Interviewer: The target is a winged helix-turn-helix transcriptional regulator from Methanobrevibacter: MASLQKTLASWNLLEIKDKELLNFLVGREGGKTSILILDLILQKPYNKNQIARQLGLDYNTVNYHIKIMCDHNYVTAERFEKSVFYYPTEKFNKARHEYTILKEYVLNR

The starting minibinder is: QSLLEEFQEVFKMLKQYFSENPNESLGVYVLIVIDEIDKTLEKEGTPEQAERFKKFKKAAKSEHYKTQGGQSPEAARELLEKVQEKVEEIFADQ

Predicted starting complex, target first:
Amino acid sequence: MASLQKTLASWNLLEIKDKELLNFLVGREGGKTSILILDLILQKPYNKNQIARQLGLDYNTVNYHIKIMCDHNYVTAERFEKSVFYYPTEKFNKARHEYTILKEYVLNR
Amino acid sequence: QSLLEEFQEVFKMLKQYFSENPNESLGVYVLIVIDEIDKTLEKEGTPEQAERFKKFKKAAKSEHYKTQGGQSPEAARELLEKVQEKVEEIFADQ
Repeated sequence: MASLQKTLASWNLLEIKDKELLNFLVGREGGKTSILILDLILQKPYNKNQIARQLGLDYNTVNYHIKIMCDHNYVTAERFEKSVFYYPTEKFNKARHEYTILKEYVLNR
Repeated sequence: QSLLEEFQEVFKMLKQYFSENPNESLGVYVLIVIDEIDKTLEKEGTPEQAERFKKFKKAAKSEHYKTQGGQSPEAARELLEKVQEKVEEIFADQ
């Protein structure tokens, strides 16, 4: 069982300082889907229909995830003409290092 | 050292961490331990042990998400006790 204790230490998850991000990505249902959406938005701003098309996700699923990302102030909105586009906040940009660590854990567990 | 003894050392370690951090939201760490026990039993446990724990994992995570237990230190401790009890039951039946 050295492997279980070693796995915990190896991922450094007990030493993650951003507990809000840790709980957001690991501590709730749908963390993988949130990662897919976040990674897409990090490339450029998208509206919800574009996100749904690009990822092959149901629109209501995208809407749910965007709402909670906005509630956490990880993503913000800007209206451009008749559409609303979403992009990362400065709060999220400052969390990018630990986001990368946590993303690797979530996607490879 | 047996697989059960190694799991028991992880529970002891996490209980110590909870006692040192009584007001922190620590439910996420119990979810991590659940995932790692599941993976370990898939690799090193019997098929019956692995199946029983996977069923427990699905139920426990579902209940945790419904109650937002990751927000409550008491709920996190209760979940950890349930995980330990289930592991001990699984190994006692073998």

Designer: All structures and binding effects here are computed, and only experiments could confirm them.

Interviewer: The first mutant is Glu36Gly + Gly70Lys. Glu36, in binder helix 2, rests against target Leu4 and Thr7, while loop residue Gly70 has no lasting contact. What happens?

Designer: The pair is predicted to be neutral, so the starting design remains the template, our best so far. Neither new residue holds the target, though binder Lys39 gains a hydrogen bond to the backbone of target Asn108, perhaps offsetting the lost packing.

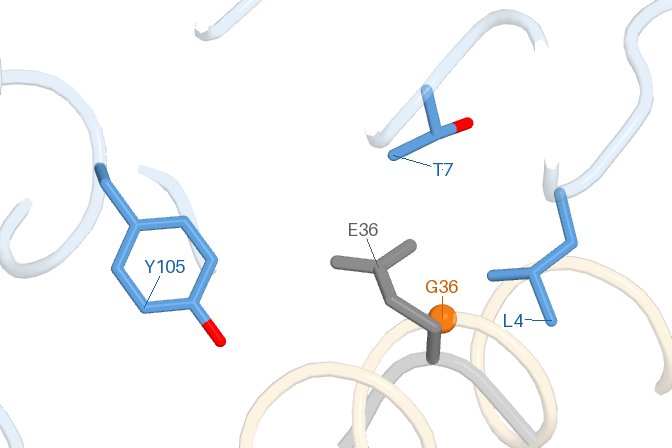
Glu36Gly near target Leu4, Thr7 and Tyr105, with the old side chain gray, the new orange and target residues blue. The close-ups each come from a single predicted structure, whose polar contacts are dashed; the text counts only contacts that most of the models share.

Interviewer: What about Leu31Thr + Glu44Thr, both in helix 2? Leu31 lies against target Gly27, and Glu44 grazes target Ser3.

Designer: It ranks worse. Thr31 only brushes target Val26, and Thr44 makes no stable contact. Glycine leaves the target's backbone exposed, and threonine may be too short to cover it.

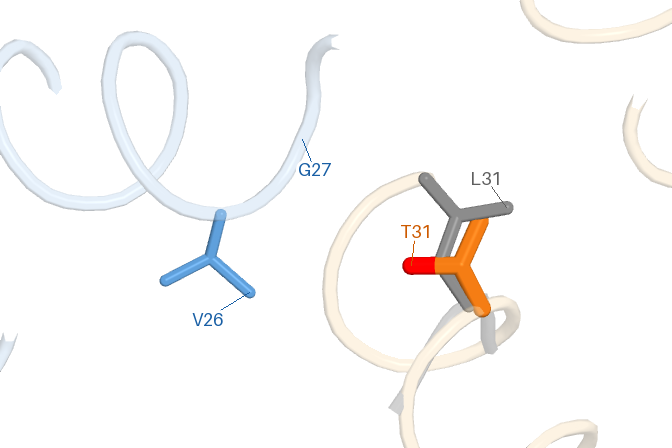
Leu31Thr beside target Val26 and Gly27.

Interviewer: And Tyr17Ile + Asp35Val + Tyr65Lys? Tyr17 skims target Leu14 and Lys19, Asp35 forms a salt bridge with target Arg109, and Tyr65, in helix 3, leans on target Arg28 and Glu29.

Designer: Computed binding goes down sharply, with no reliable docking arrangement. Valine cannot form the salt bridge, and lysine puts positive charge near target Arg28. Either could contribute.

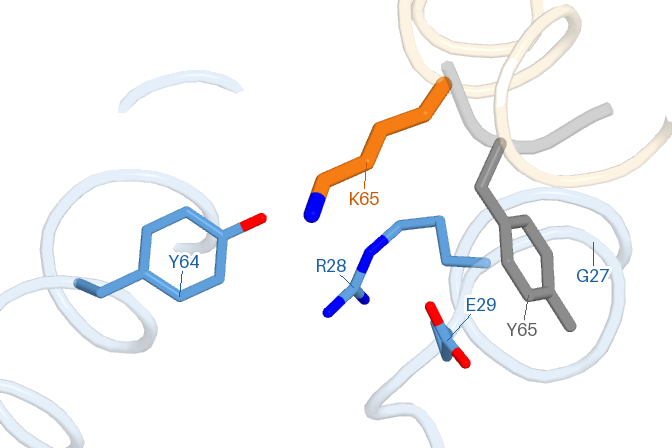
Tyr65Lys with target Gly27, Arg28, Glu29 and Tyr64.

Interviewer: Take Phe7Leu + Val28Leu + Thr40Leu. Phe7, in helix 1, contacts target Leu4, which Thr40 grazes. Val28, in helix 2, meets target Leu22, Asn23, Val26 and Gly27.

Designer: It comes out far behind in the prediction, and the binder cannot be placed with confidence. Val28 already sits close against a target helix, so leucine may crowd it, though the other mutations could also be responsible.

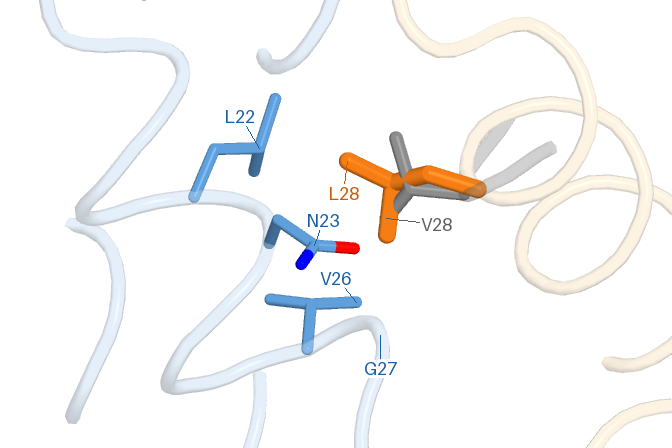
Val28Leu facing target Leu22, Asn23, Val26 and Gly27.

Interviewer: How does Glu9Phe + Tyr29Trp + Tyr65Leu fare? Glu9 brushes target Gln5, and Tyr65 meets the target's Arg28 and Glu29 loop. Tyr29 contacts target Leu14 and Leu22 and hydrogen-bonds to Lys19 and the Leu13 backbone.

Designer: The set is predicted to be severely damaging and yields no trustworthy complex. Tryptophan is bulkier than tyrosine and lacks its hydroxyl, while Leu65 gives up a flat ring. Both are plausible causes.

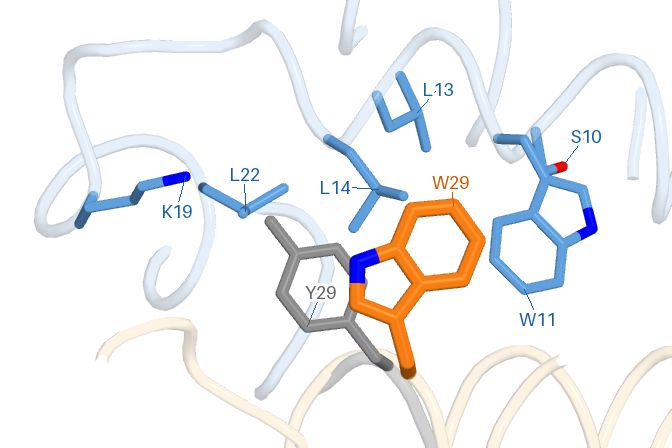
Tyr29Trp among target Leu13, Leu14, Lys19 and Leu22.

Interviewer: Consider Phe7Val + Glu36Gly. Both old residues touch target Leu4, and Glu36 also meets target Thr7.

Designer: Computed binding goes up, and this becomes the template. Val7 still contacts target Leu4, and Gly36 lies lightly against Leu4, Thr7, Leu8 and Trp11. Binder Val10 now reaches target Leu8, Ile32 reaches target Trp11, and Glu6 hydrogen-bonds to the target's Gln5 backbone. Less bulk probably lets the target's first helix settle closer. Glu36Gly brought no net gain alongside Gly70Lys, so it may need Val7, or Val7 may supply the benefit.

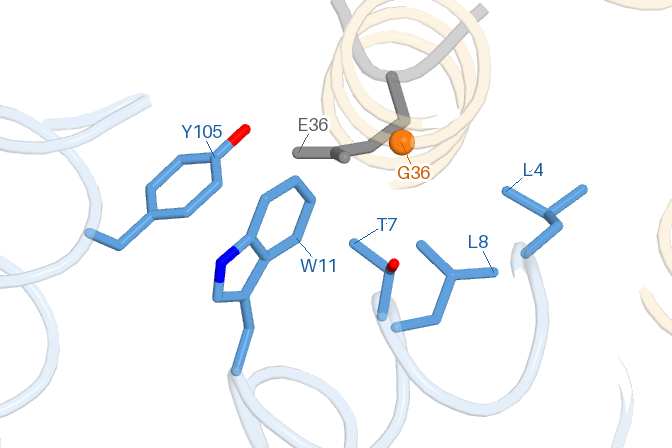
Glu36Gly with target Leu4, Thr7, Leu8 and Trp11.

Interviewer: What follows from Glu9Tyr + Leu31Arg + Gly36Asn? Glu9 skims target Gln5; Leu31 lightly touches target Val26, Gly27 and Tyr105; Gly36 faces the target's first helix.

Designer: It ranks much worse, without a dependable bound position. Arginine brings charge to a largely nonpolar patch, and asparagine may refill the space glycine opened.

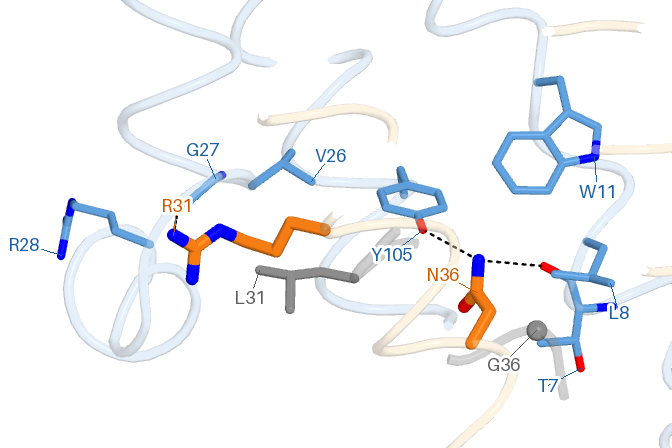
Leu31Arg and Gly36Asn near target Thr7, Trp11, Val26 and Gly27.

Interviewer: And Gln1His + Ile37Gln + Tyr65Glu? Gln1 grazes target Gln5, Ile37 presses against target Leu4, and Tyr65 covers target Gly27, Arg28 and Glu29.

Designer: This is predicted to be strongly deleterious, and the docking is uncertain. Glutamine is a poor partner for leucine, and Glu65 would trade a ring for negative charge near target Glu29.

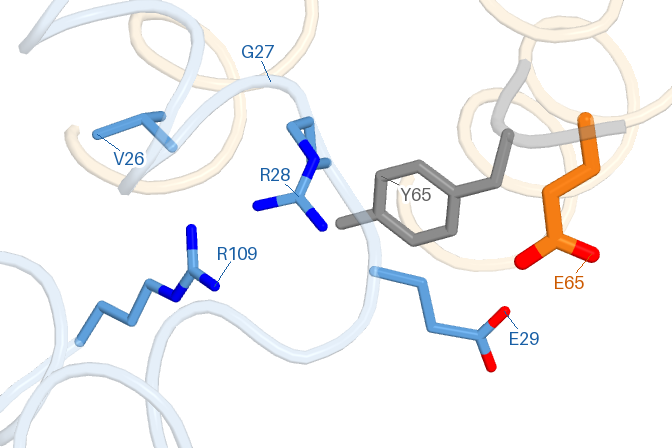
Tyr65Glu, overlaid on the template's pose, near target Gly27, Arg28 and Glu29.

Interviewer: What of Glu9Lys + Ile32Leu + Ile37Ala? Glu9 brushes target Gln5, and Ile37 meets target Leu4. Ile32, in helix 2, nestles among target Trp11, Leu13, Val26 and Tyr105.

Designer: Computed binding drops a long way. Leu32 keeps only target Leu13 and Tyr105, while Lys9 and Ala37 lose touch. Binder His64 gains a hydrogen bond to the target's Gly27 backbone, but Glu6 loses its backbone bonds and Val10 leaves target Leu8. Isoleucine's shape and reach seem to matter at these hydrophobic spots.

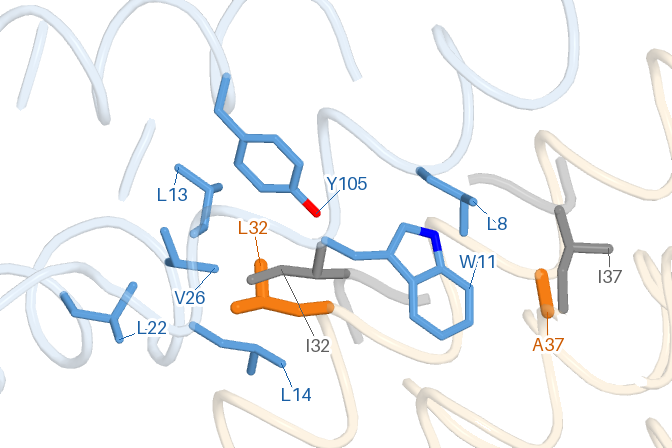
Ile32Leu and Ile37Ala with target Leu8, Trp11, Leu13, Val26 and Tyr105.

Interviewer: Suppose we take Gly36Trp + Glu44Asn. Gly36 just reaches target Leu4, Thr7, Leu8 and Trp11, and Glu44 skims target Ser3.

Designer: That comes out behind in the prediction. Trp36 contacts target Thr7, but Asn44 is unengaged, binder Glu6 loses its backbone bonds, and Val10 again leaves target Leu8. The large ring may wedge the helices apart.

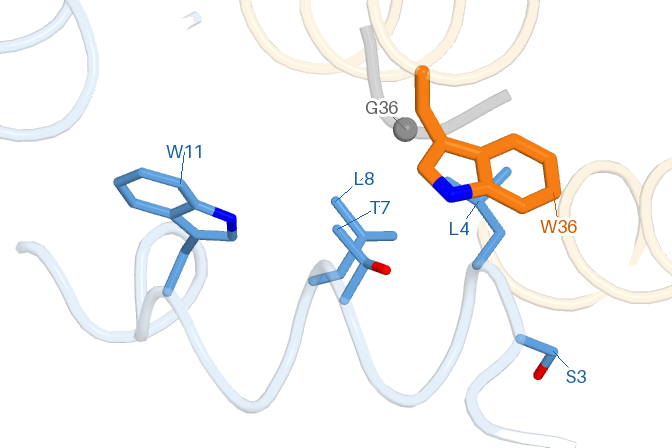
Gly36Trp against target Leu4, Thr7, Leu8 and Trp11.

Interviewer: How about Ser25Ala + Val28Ala + Tyr65Phe? Ser25, in helix 2, has no lasting contact. Val28 meets target Leu22, Val26 and Gly27, and Tyr65 meets target Gly27, Arg28 and Glu29.

Designer: The combination is predicted to be advantageous and becomes the template. Ala25 touches target Lys19, Ala28 keeps Leu22 and Val26, and Phe65 keeps Arg28 and Glu29. Binder loop residue Gln71 now lies against target Arg28 and hydrogen-bonds to Asn23 and the Gly27 backbone. Trimming these side chains may allow a closer approach, and alanine favors helices, but no single mutation can take the credit.

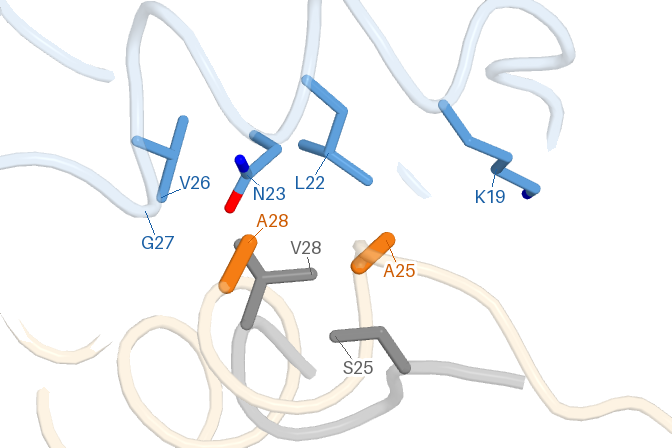
Val28Ala and Ser25Ala along target Lys19, Leu22, Asn23 and Val26.

Interviewer: What does Ser19Leu + Leu31Ile + Thr40Val do? Ser19 has no stable contact, Leu31 covers target Gly27, and Thr40 grazes target Ser3, Leu4 and Thr7.

Designer: It ranks far worse. Leu19 stays unengaged, and Ile31 only skims target Val26, Gly27, Tyr105 and Arg109. Val40 meets target Ser3 and Leu4, and other contacts around Leu4 shuffle. Binder Ala25 leaves target Lys19, and Gln71 leaves target Arg28. Branching near the backbone may suit position 31 poorly, though the contacts hardly explain so large a drop.

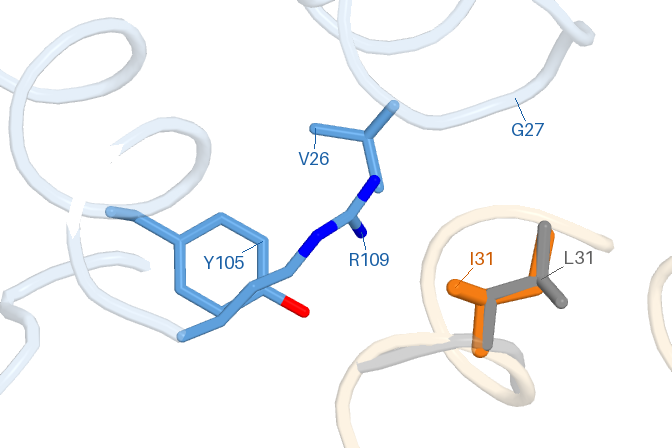
Leu31Ile near target Val26, Gly27, Tyr105 and Arg109.

Interviewer: And His64Val + Phe65Tyr, in helix 3? His64 makes no lasting contact, while Phe65 rests on target Arg28 and Glu29.

Designer: Computed binding goes down. Val64 brushes target Gly27, and Tyr65 adds Gly27 to the ring's contacts. However, binder Leu31 leaves that glycine, and Gln71 loses its hydrogen bonds. The new residues may displace more useful neighbors.

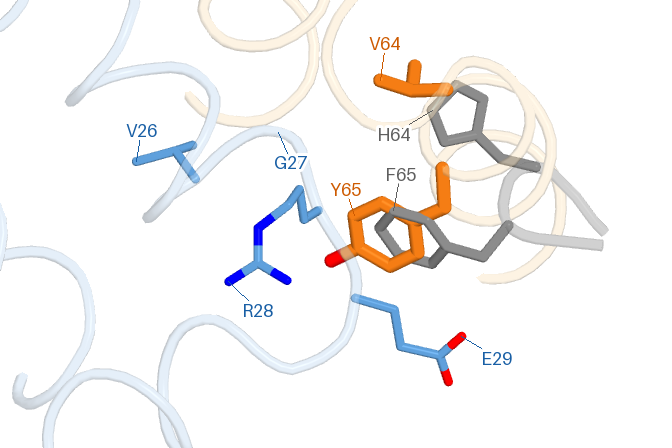
Phe65Tyr and His64Val beside target Gly27, Arg28 and Glu29.

Interviewer: Where does Glu24Val + Leu31Ile + Phe65Tyr land? Loop residue Glu24 touches target Glu20, Leu31 covers target Gly27, and Phe65 meets target Arg28 and Glu29.

Designer: Behind the template in the prediction. Val24 shifts to target Lys19, Tyr65 again adds Gly27, and Ile31 merely grazes Val26 and Arg109. Binder His64 bonds to the target's Gly27 backbone, but Glu6 loses its bonds to target Leu4 and Gln5. Ile31 and Tyr65 each recur in mutants that fall behind, which suggests a poorer fit without isolating either.

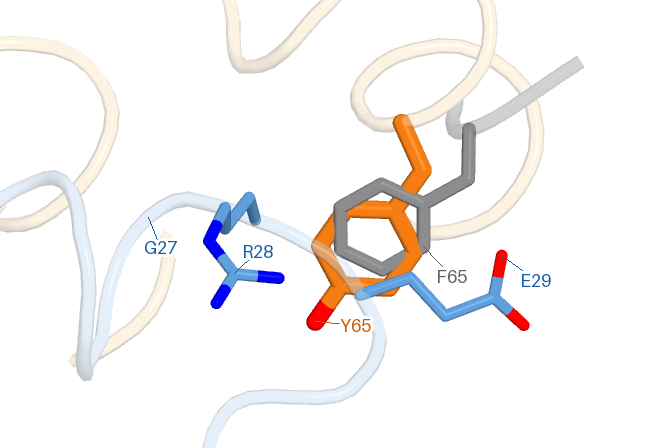
Phe65Tyr with target Gly27, Arg28 and Glu29.

Interviewer: Take Ala25Lys + Leu31Thr + Ile32Val. Ala25 touches target Lys19, Leu31 meets target Gly27, and Ile32 sits among target Trp11, Leu13, Val26 and Tyr105.

Designer: These are predicted to be highly damaging, leaving no credible docked structure. Lys25 could repel target Lys19, and the shorter residues probably underfill the hydrophobic center.

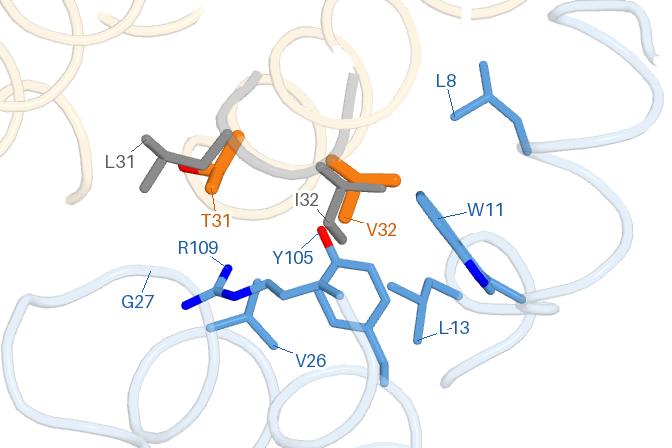
Ile32Val and Leu31Thr near target Trp11, Leu13, Val26, Gly27 and Tyr105.

Interviewer: What about Glu9Ile + Glu44Pro + Phe65Leu? Glu9 now hydrogen-bonds to target Gln5 and Glu44 to target Ser3, while Phe65 leans on target Arg28 and Glu29.

Designer: Computed binding falls steeply. Ile9 touches target Gln5 without the hydrogen bond, Pro44 and Leu65 are unengaged, and binder Gln71 loses its hold. Gains elsewhere, including a bond from binder Tyr17 to target Lys19, do not compensate. Proline may distort helix 2, and losing the ring may release the target's loop.

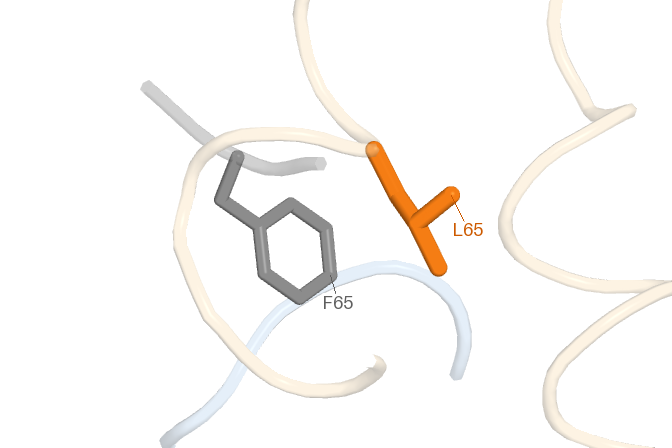
Phe65Leu, with the earlier binder overlaid on the new pose and no target residue close enough to draw.

Interviewer: Which design is best overall?

Designer: The one carrying Phe7Val + Ser25Ala + Val28Ala + Glu36Gly + Tyr65Phe. It ranks far better than the start, with a confidently predicted interface: QSLLEEVQEVFKMLKQYFSENPNEALGAYVLIVIDGIDKTLEKEGTPEQAERFKKFKKAAKSEHFKTQGGQSPEAARELLEKVQEKVEEIFADQ

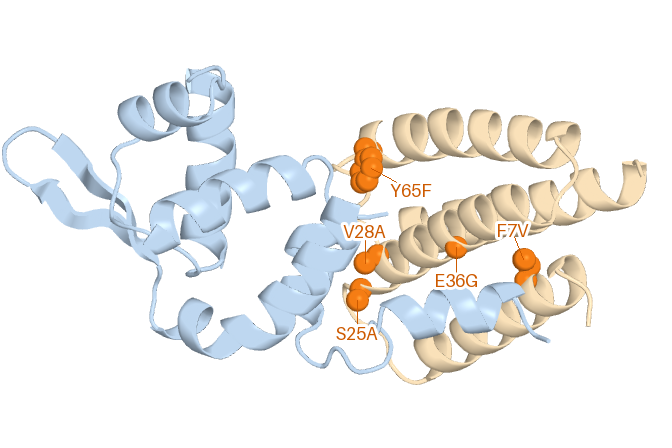
The whole final complex, target pale blue and binder pale orange, with side chains that differ from the start as orange spheres.

Interviewer: What does this target want from a binder?

Designer: The predictions favor a close fit along binder helix 2, though mutations always came in groups, so individual preferences are inferred. Small residues suit the tight spots: alanine at 25 and 28, and glycine at 36 alongside Val7. Hydrophobic side chains carry the center, with Ile32 among target Trp11, Leu13, Val26 and Tyr105, Leu31 over target Gly27, and Ile37 against target Leu4. Position 65 favors an aromatic ring, probably phenylalanine, against target Arg28 and Glu29.

Polar contacts surround these. Binder Tyr29 bonds to target Lys19, Asp35 to target Tyr105 and Arg109, and Gln71 to target Asn23 and the Gly27 backbone. Binder Glu6, Glu9 and Glu44 hold the target's Ser3 to Gln5 stretch.

The predictions argue against bulk at 28 or 36, reshaping Leu31 or Ile32, and positive charge at 25 or 31. They also disfavor dropping the ring at 65, or gaining a local contact at the cost of the surrounding hydrogen bonds.